Nanobody design against a DUF1508 domain-containing protein from Rhizocola hellebori

Target sequence: MAGIGPTGWTLEGRWWNGAYGRIARRDMWLYTNGYVWRVEARQGDGDAAVWSKQFTSEQLARELAAQMMARSGDQWRDLTSLVQSPPTAGR

Starting nanobody, numbered sequentially along the chain: DVQLVESGGGSVQAGGSLRLSCAASGKTYDIVIMGWFRQAPGKEREGVAAGSRSGRATYYADSVKGRFTVSLDNAENTVYLQMNSLKPEDTALYYCAADVLDGGSSPSRDGFDYWGQGTQVTVSS

All structures and outcomes here are computed predictions, and none has been tested by experiment.

Trial 1 swaps Tyr29→Glu in the binder's CDR1 and Pro107→Leu in its CDR3. The old residues only graze target Arg71 and Gln54, respectively. The variant ranks higher and becomes the best design so far. Glu29 makes no lasting contact, while Leu107 rests against target Arg38 and hydrogen-bonds through its backbone to Gln54. Those contacts may explain the gain, though this trial cannot separate the swaps.

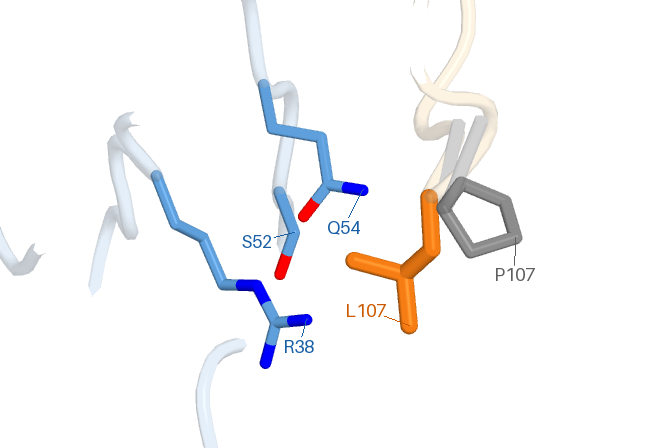
Pro107→Leu near target Arg38, Ser52 and Gln54, with the old side chain gray, the new one orange and the target blue. In every panel, a dashed line is a polar contact in that particular model; some don't hold up in repeat predictions, and the text doesn't count them.

Trial 2 combines Arg56→Gly in CDR2 with Leu107→Pro. Arg56 forms a salt bridge with target Glu63, and Leu107 touches Arg38 and Gln54. Predicted binding is far weaker, and the model cannot place the binder reliably. Glycine cannot form the salt bridge, but either swap could be responsible.

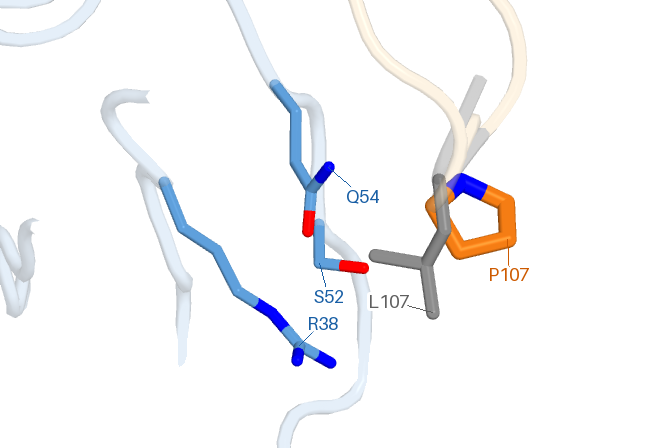
Leu107→Pro near target Arg38, Ser52 and Gln54.

Trial 3 makes Leu107→Pro alone, at the same contacts with target Arg38 and Gln54. It scores far below the best design so far. Proline only brushes Gln54, so leucine seems to help seat the loop in this version of the binder.

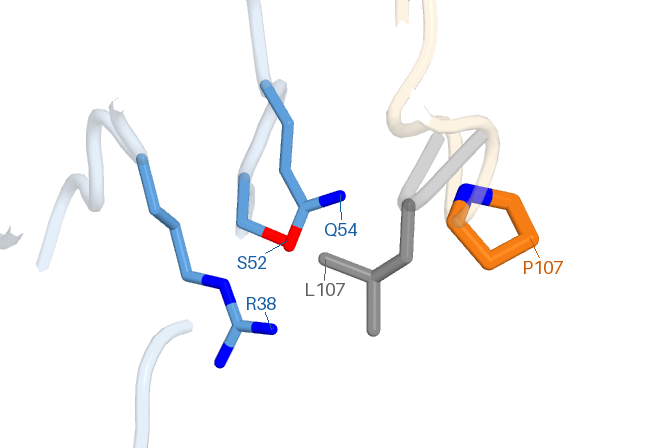
Leu107→Pro beside target Arg38, Ser52 and Gln54.

Trial 4 tries Leu101→Phe in CDR3, where leucine lies against Gln67, Met68 and Arg71 of the target's helix. The swap is predicted to be very harmful, and no dependable complex emerges. The larger ring may not fit with the rest of the loop as it stands.

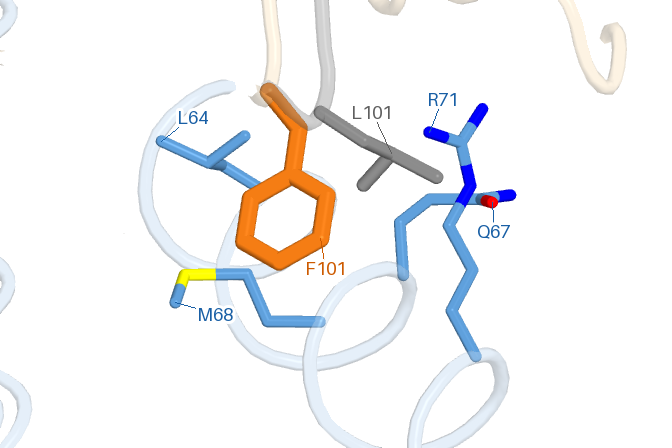
Leu101→Phe near target Leu64, Gln67, Met68 and Arg71.

Trial 5 pairs Asp30→Phe in CDR1 with Arg109→Lys in CDR3. Asp30 makes a salt bridge with target Arg71, and Arg109 touches target Val36 and Thr56. The ranking is about the same, and neither swap is kept. Phe30 leans on Arg71, and Lys109 retains only Thr56. The salt bridge looks replaceable, although opposing effects could be cancelling.

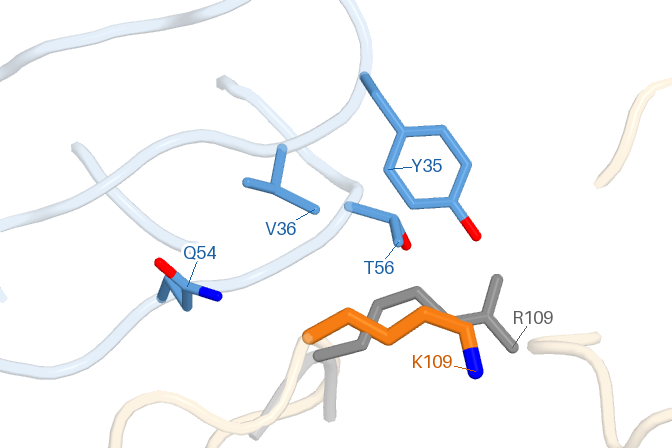
Arg109→Lys near target Tyr35, Val36, Gln54 and Thr56.

Trial 6 makes Ser108→His and Gly111→Leu in CDR3. Ser108 skims target Gln54, while Gly111 forms backbone hydrogen bonds with Lys53 and Gln54. By the model, this variant is much less likely to bind, and its placement is uncertain. Added bulk at either position may disturb the loop's pairing with the target strand.

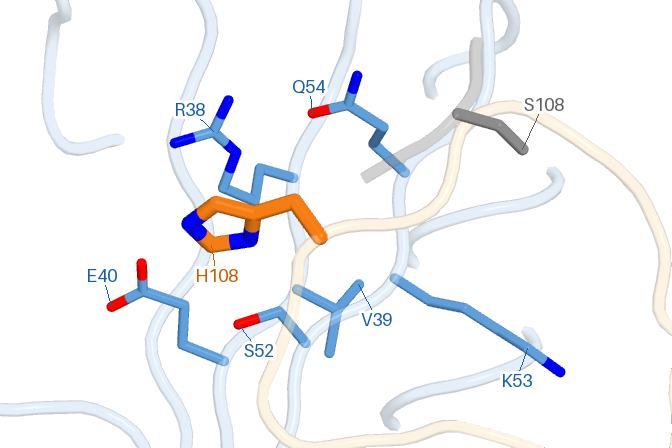
Ser108→His overlaid on the earlier pose, near target Arg38, Glu40, Lys53 and Gln54.

Trial 7 swaps Leu101→Val, again facing target Gln67, Met68 and Arg71. It ranks far lower, with no reliable binding arrangement. Valine is shorter and branches next to the backbone, so it may fail to reach the helix.

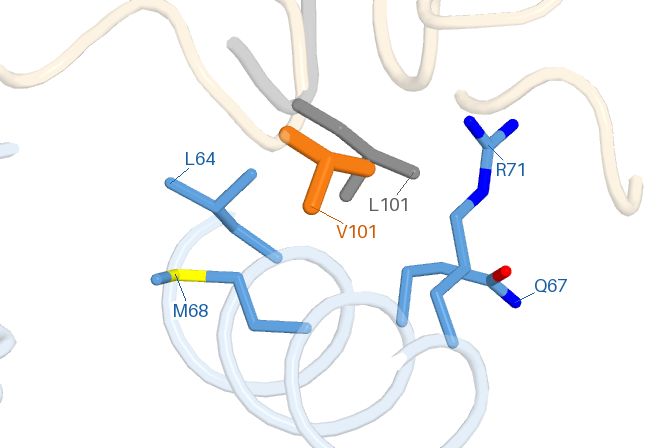
Leu101→Val near target Leu64, Gln67, Met68 and Arg71.

Trial 8 joins Leu101→Phe with Arg109→Val. Leu101 meets target Gln67, Met68 and Arg71, and Arg109 meets Val36 and Thr56. Predicted binding is stronger, and both swaps are carried forward. Phe101 lies against Arg71 and Val109 against Val36. Binder Asp110 gains a backbone hydrogen bond with Gln54, while Leu107 leaves Arg38 and binder Asp99 loses its packing against Lys53. Since Phe101 fared badly alone, the smaller Val109 probably lets the loop settle in a way that accommodates the ring.

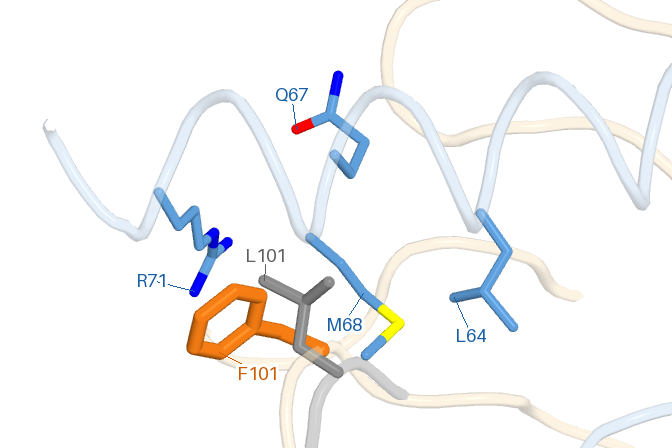
Leu101→Phe beside target Leu64, Gln67, Met68 and Arg71.

Trial 9 tries Val109→Phe, where valine touches target Val36. The result scores far below the best design so far. Phenylalanine still reaches Val36 and Asp99 regains its packing on Lys53, but neighboring Asp110 loses its hydrogen bonds and packing with target Thr56. The ring probably pushes this part of the loop out of position.

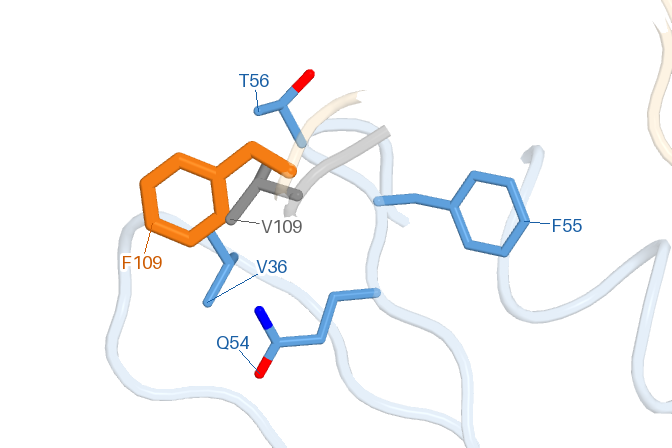
Val109→Phe near target Val36, Gln54, Phe55 and Thr56.

Trial 10 makes Phe101→Leu and Asp110→Ser. Phe101 rests on target Arg71. Asp110 pairs its backbone with Gln54, touches Phe55 and Thr56, and hydrogen-bonds to the backbone and side chain of Thr56. Together the swaps are predicted to be very harmful, leaving the complex poorly defined. Serine may be too short for the Thr56 bonds, but the lost ring could also matter.

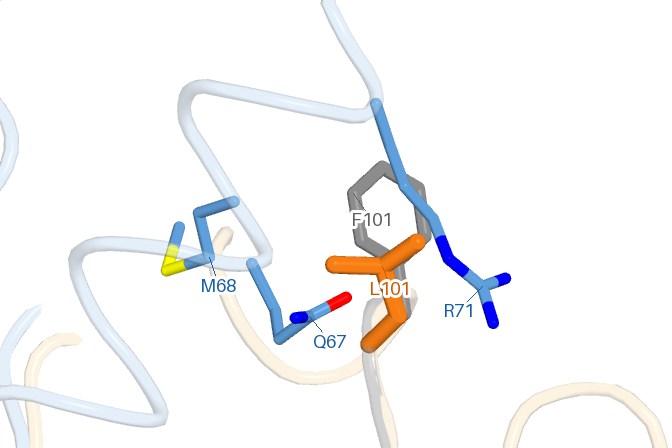
Phe101→Leu overlaid on the earlier pose, near target Gln67, Met68 and Arg71.

Trial 11 combines Glu29→Phe with Asp99→Ala in CDR3. Glu29 is only lightly in contact with target Arg71, whereas Asp99 forms a salt bridge with Lys53. The variant ranks far lower and finds no trustworthy position on the target. Losing the salt bridge is the likelier cause, though it is not tested separately.

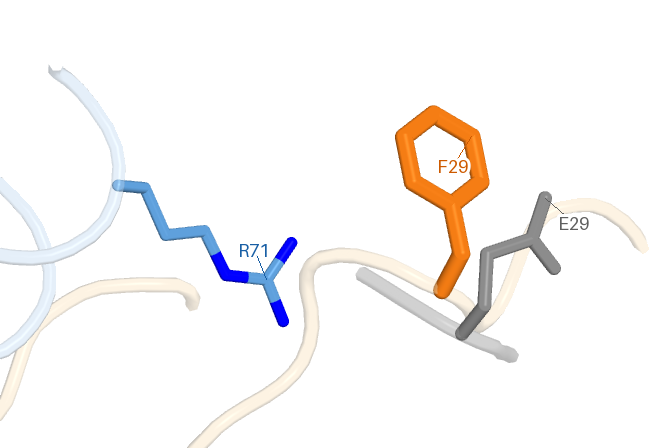
Glu29→Phe overlaid on the earlier pose, near target Arg71.

Trial 12 swaps Asp110→Asn, at the contacts with target Gln54, Phe55 and Thr56. Predicted binding is much weaker, with no clear docking arrangement. Asparagine is about the same size but neutral, and trades an accepting oxygen for a donor group. The bonds to Thr56 may therefore depend on the carboxylate.

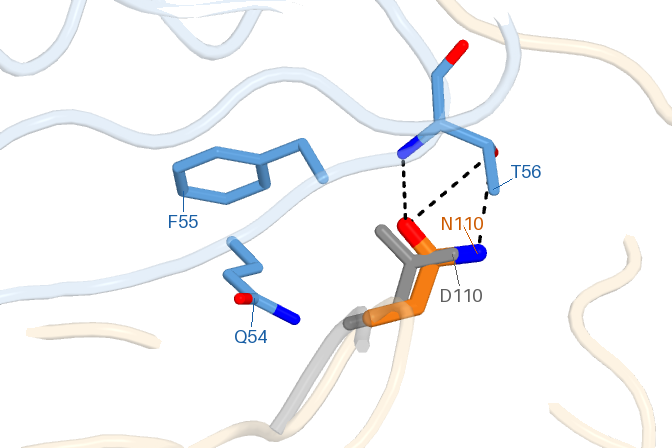
Asp110→Asn near target Gln54, Phe55 and Thr56.

Trial 13 pairs Gly111→Leu with Phe112→Tyr. The backbone of Gly111 hydrogen-bonds to target Lys53, and Phe112 lies against target Phe55. The model finds this design far less likely to bind and cannot settle its position. Both variants containing Leu111 fare badly, which suggests a need for glycine, but each has a second swap. Here the tyrosine hydroxyl may also be unwelcome at a nonpolar contact.

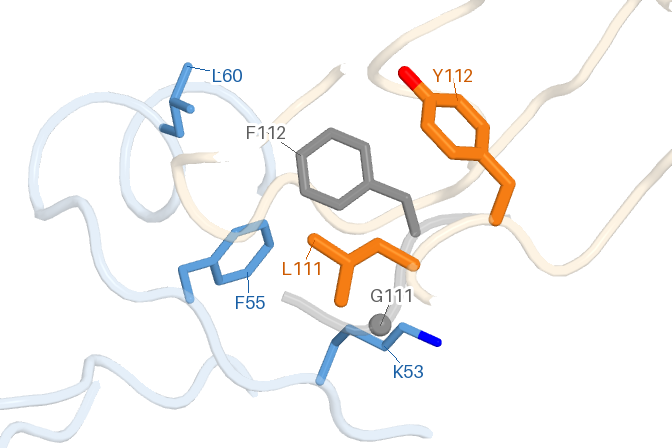
Gly111→Leu and Phe112→Tyr near target Lys53, Phe55 and Leu60.

Trial 14 makes Leu107→Pro, with leucine now contributing only a backbone hydrogen bond to target Gln54. The swap is predicted to be helpful and is kept. Proline preserves that bond and Asp99 packs against Lys53 again, while binder Asp30 loses its salt bridge to Arg71 and binder Ile33 leaves Phe55. The contrast with trial 3 may arise because leucine no longer has an Arg38 contact to lose, and proline can stiffen the loop shaped by Phe101 and Val109.

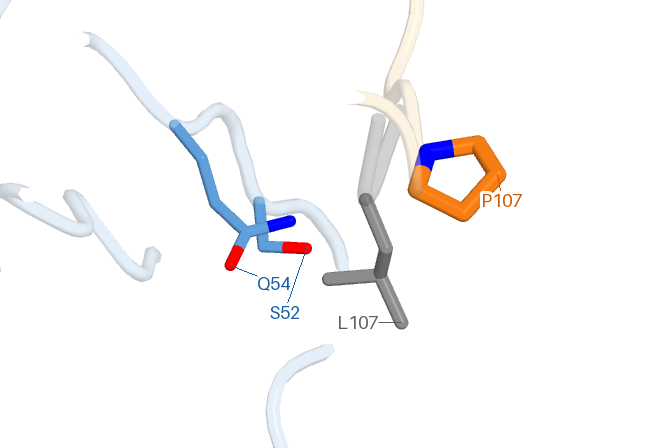
Leu107→Pro near target Ser52 and Gln54.

Trial 15 swaps Thr58→Lys in CDR2 and Ser105→Asp in CDR3. Thr58 makes a backbone hydrogen bond to target Gln59, while Ser105 touches target Trp51 and bonds to the backbone of target Ser52. The pair scores far below the best design so far. Lys58 has no stable contact. Asp105 keeps serine's contacts and adds a bond to the Ser52 side chain, and binder Ser106 and Asp110 gain packing on Lys53 and Phe55, respectively. With such gains, the contacts do not readily explain the drop.

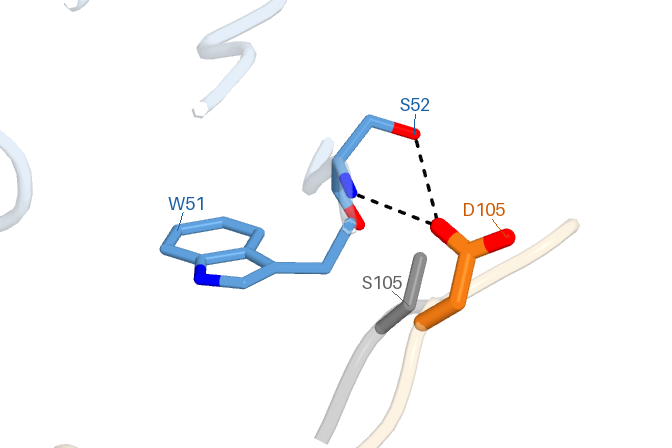
Ser105→Asp near target Trp51 and Ser52.

Trial 16 makes Arg56→Glu and Ala57→Leu in CDR2. Arg56 pairs with target Glu63, and Ala57 sits against Gln59 and Glu63. The variant ranks far lower, and its binding position is unresolved. Glu56 would put like charges together and Leu57 could crowd the helix, so either may contribute.

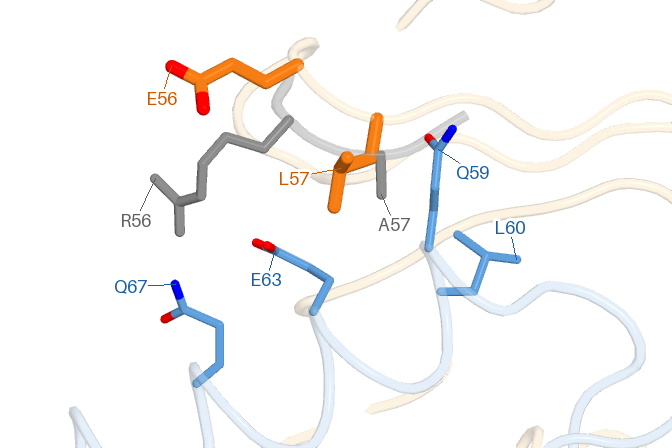
Arg56→Glu and Ala57→Leu overlaid on the earlier pose, near target Gln59, Leu60, Glu63 and Gln67.

Trial 17 tries Asp110→Thr, where aspartate bonds to target Gln54 and Thr56. Predicted binding is far weaker, with no convincing complex. Like serine and asparagine, threonine lacks the carboxylate, which strengthens the inference that this group holds the loop against Thr56.

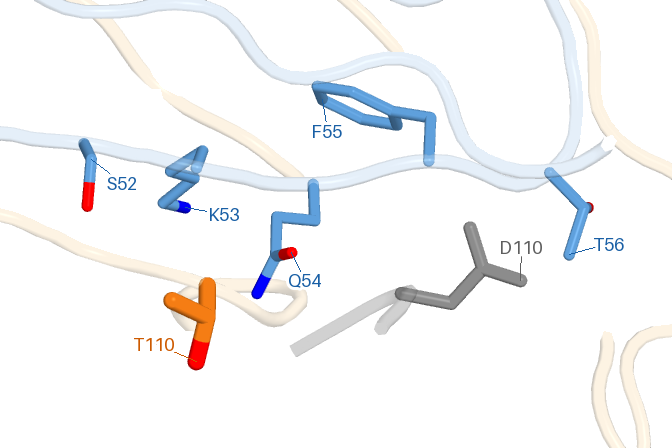
Asp110→Thr overlaid on the earlier pose, near target Gln54, Phe55 and Thr56.

Trial 18 combines Gly104→Asn and Pro107→Thr in CDR3. The old residues make backbone hydrogen bonds to target Trp51 and Gln54, respectively. The combination is predicted to be very harmful, and the model cannot dock it with confidence. The loop may need glycine's freedom to turn, proline's rigidity, or both.

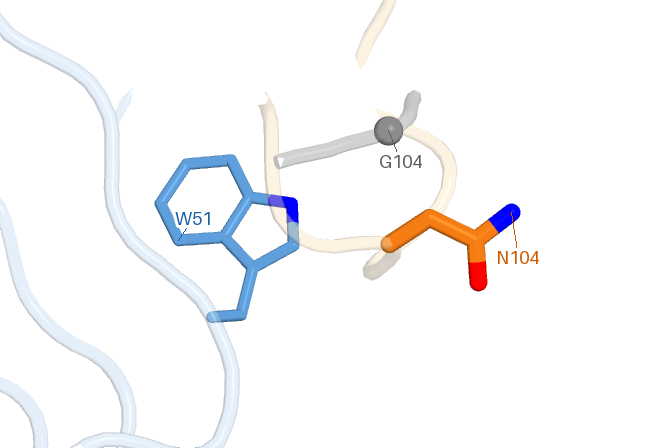
Gly104→Asn overlaid on the earlier pose, near target Trp51.

The best design overall comes from trial 14. It carries Tyr29→Glu, Leu101→Phe and Arg109→Val, with the original proline back at 107. It ranks far higher than the start, and its interface is confidently predicted.

Final sequence: DVQLVESGGGSVQAGGSLRLSCAASGKTEDIVIMGWFRQAPGKEREGVAAGSRSGRATYYADSVKGRFTVSLDNAENTVYLQMNSLKPEDTALYYCAADVFDGGSSPSVDGFDYWGQGTQVTVSS

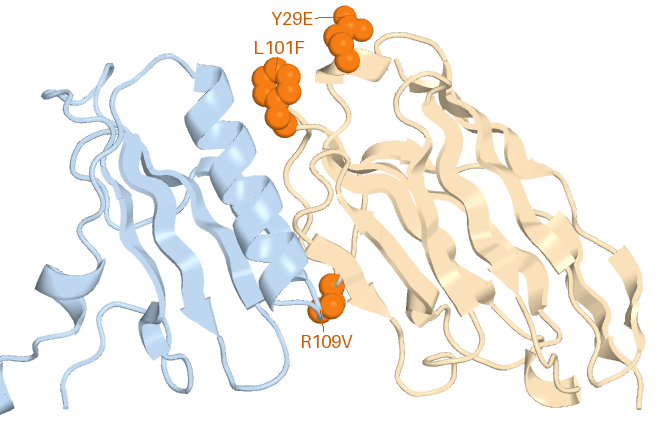
The final complex, with the target pale blue, the binder pale orange and the changed side chains as orange spheres.

The predictions favor a binder whose CDR3 runs along the target from Trp51 to Thr56, held largely by backbone hydrogen bonds. Binder Gly103, Gly104, Ser105, Ser106 and Pro107 follow this strand, and Asp110, the most clearly required side chain, bonds to Thr56. Compact, nonpolar Val109 suits target Val36 and Phe55. Binder Phe112 also covers Phe55, and acidic Asp99 and Asp113 pair with target Lys53.

On the target's helix, the modelled interface has binder Phe101 against Arg71, a ring favored only once Val109 is present. Binder Arg56 and Ser54 supply a positive charge and a hydrogen bond for Glu63, with small Ala57 alongside. Binder Val32, Ile33 and Tyr59 cover the nonpolar patch at Leu60 and Leu64, though they were never varied.

The predictions argue against a neutral residue at binder position 110, a bulky ring at 109 and valine at 101. Less certainly, because the evidence comes from paired swaps, they argue against replacing Gly104 or Gly111, or removing the charges of Arg56 or Asp99. The preferences at 101 and 107 shift with the rest of CDR3, so those positions are best judged together with 109.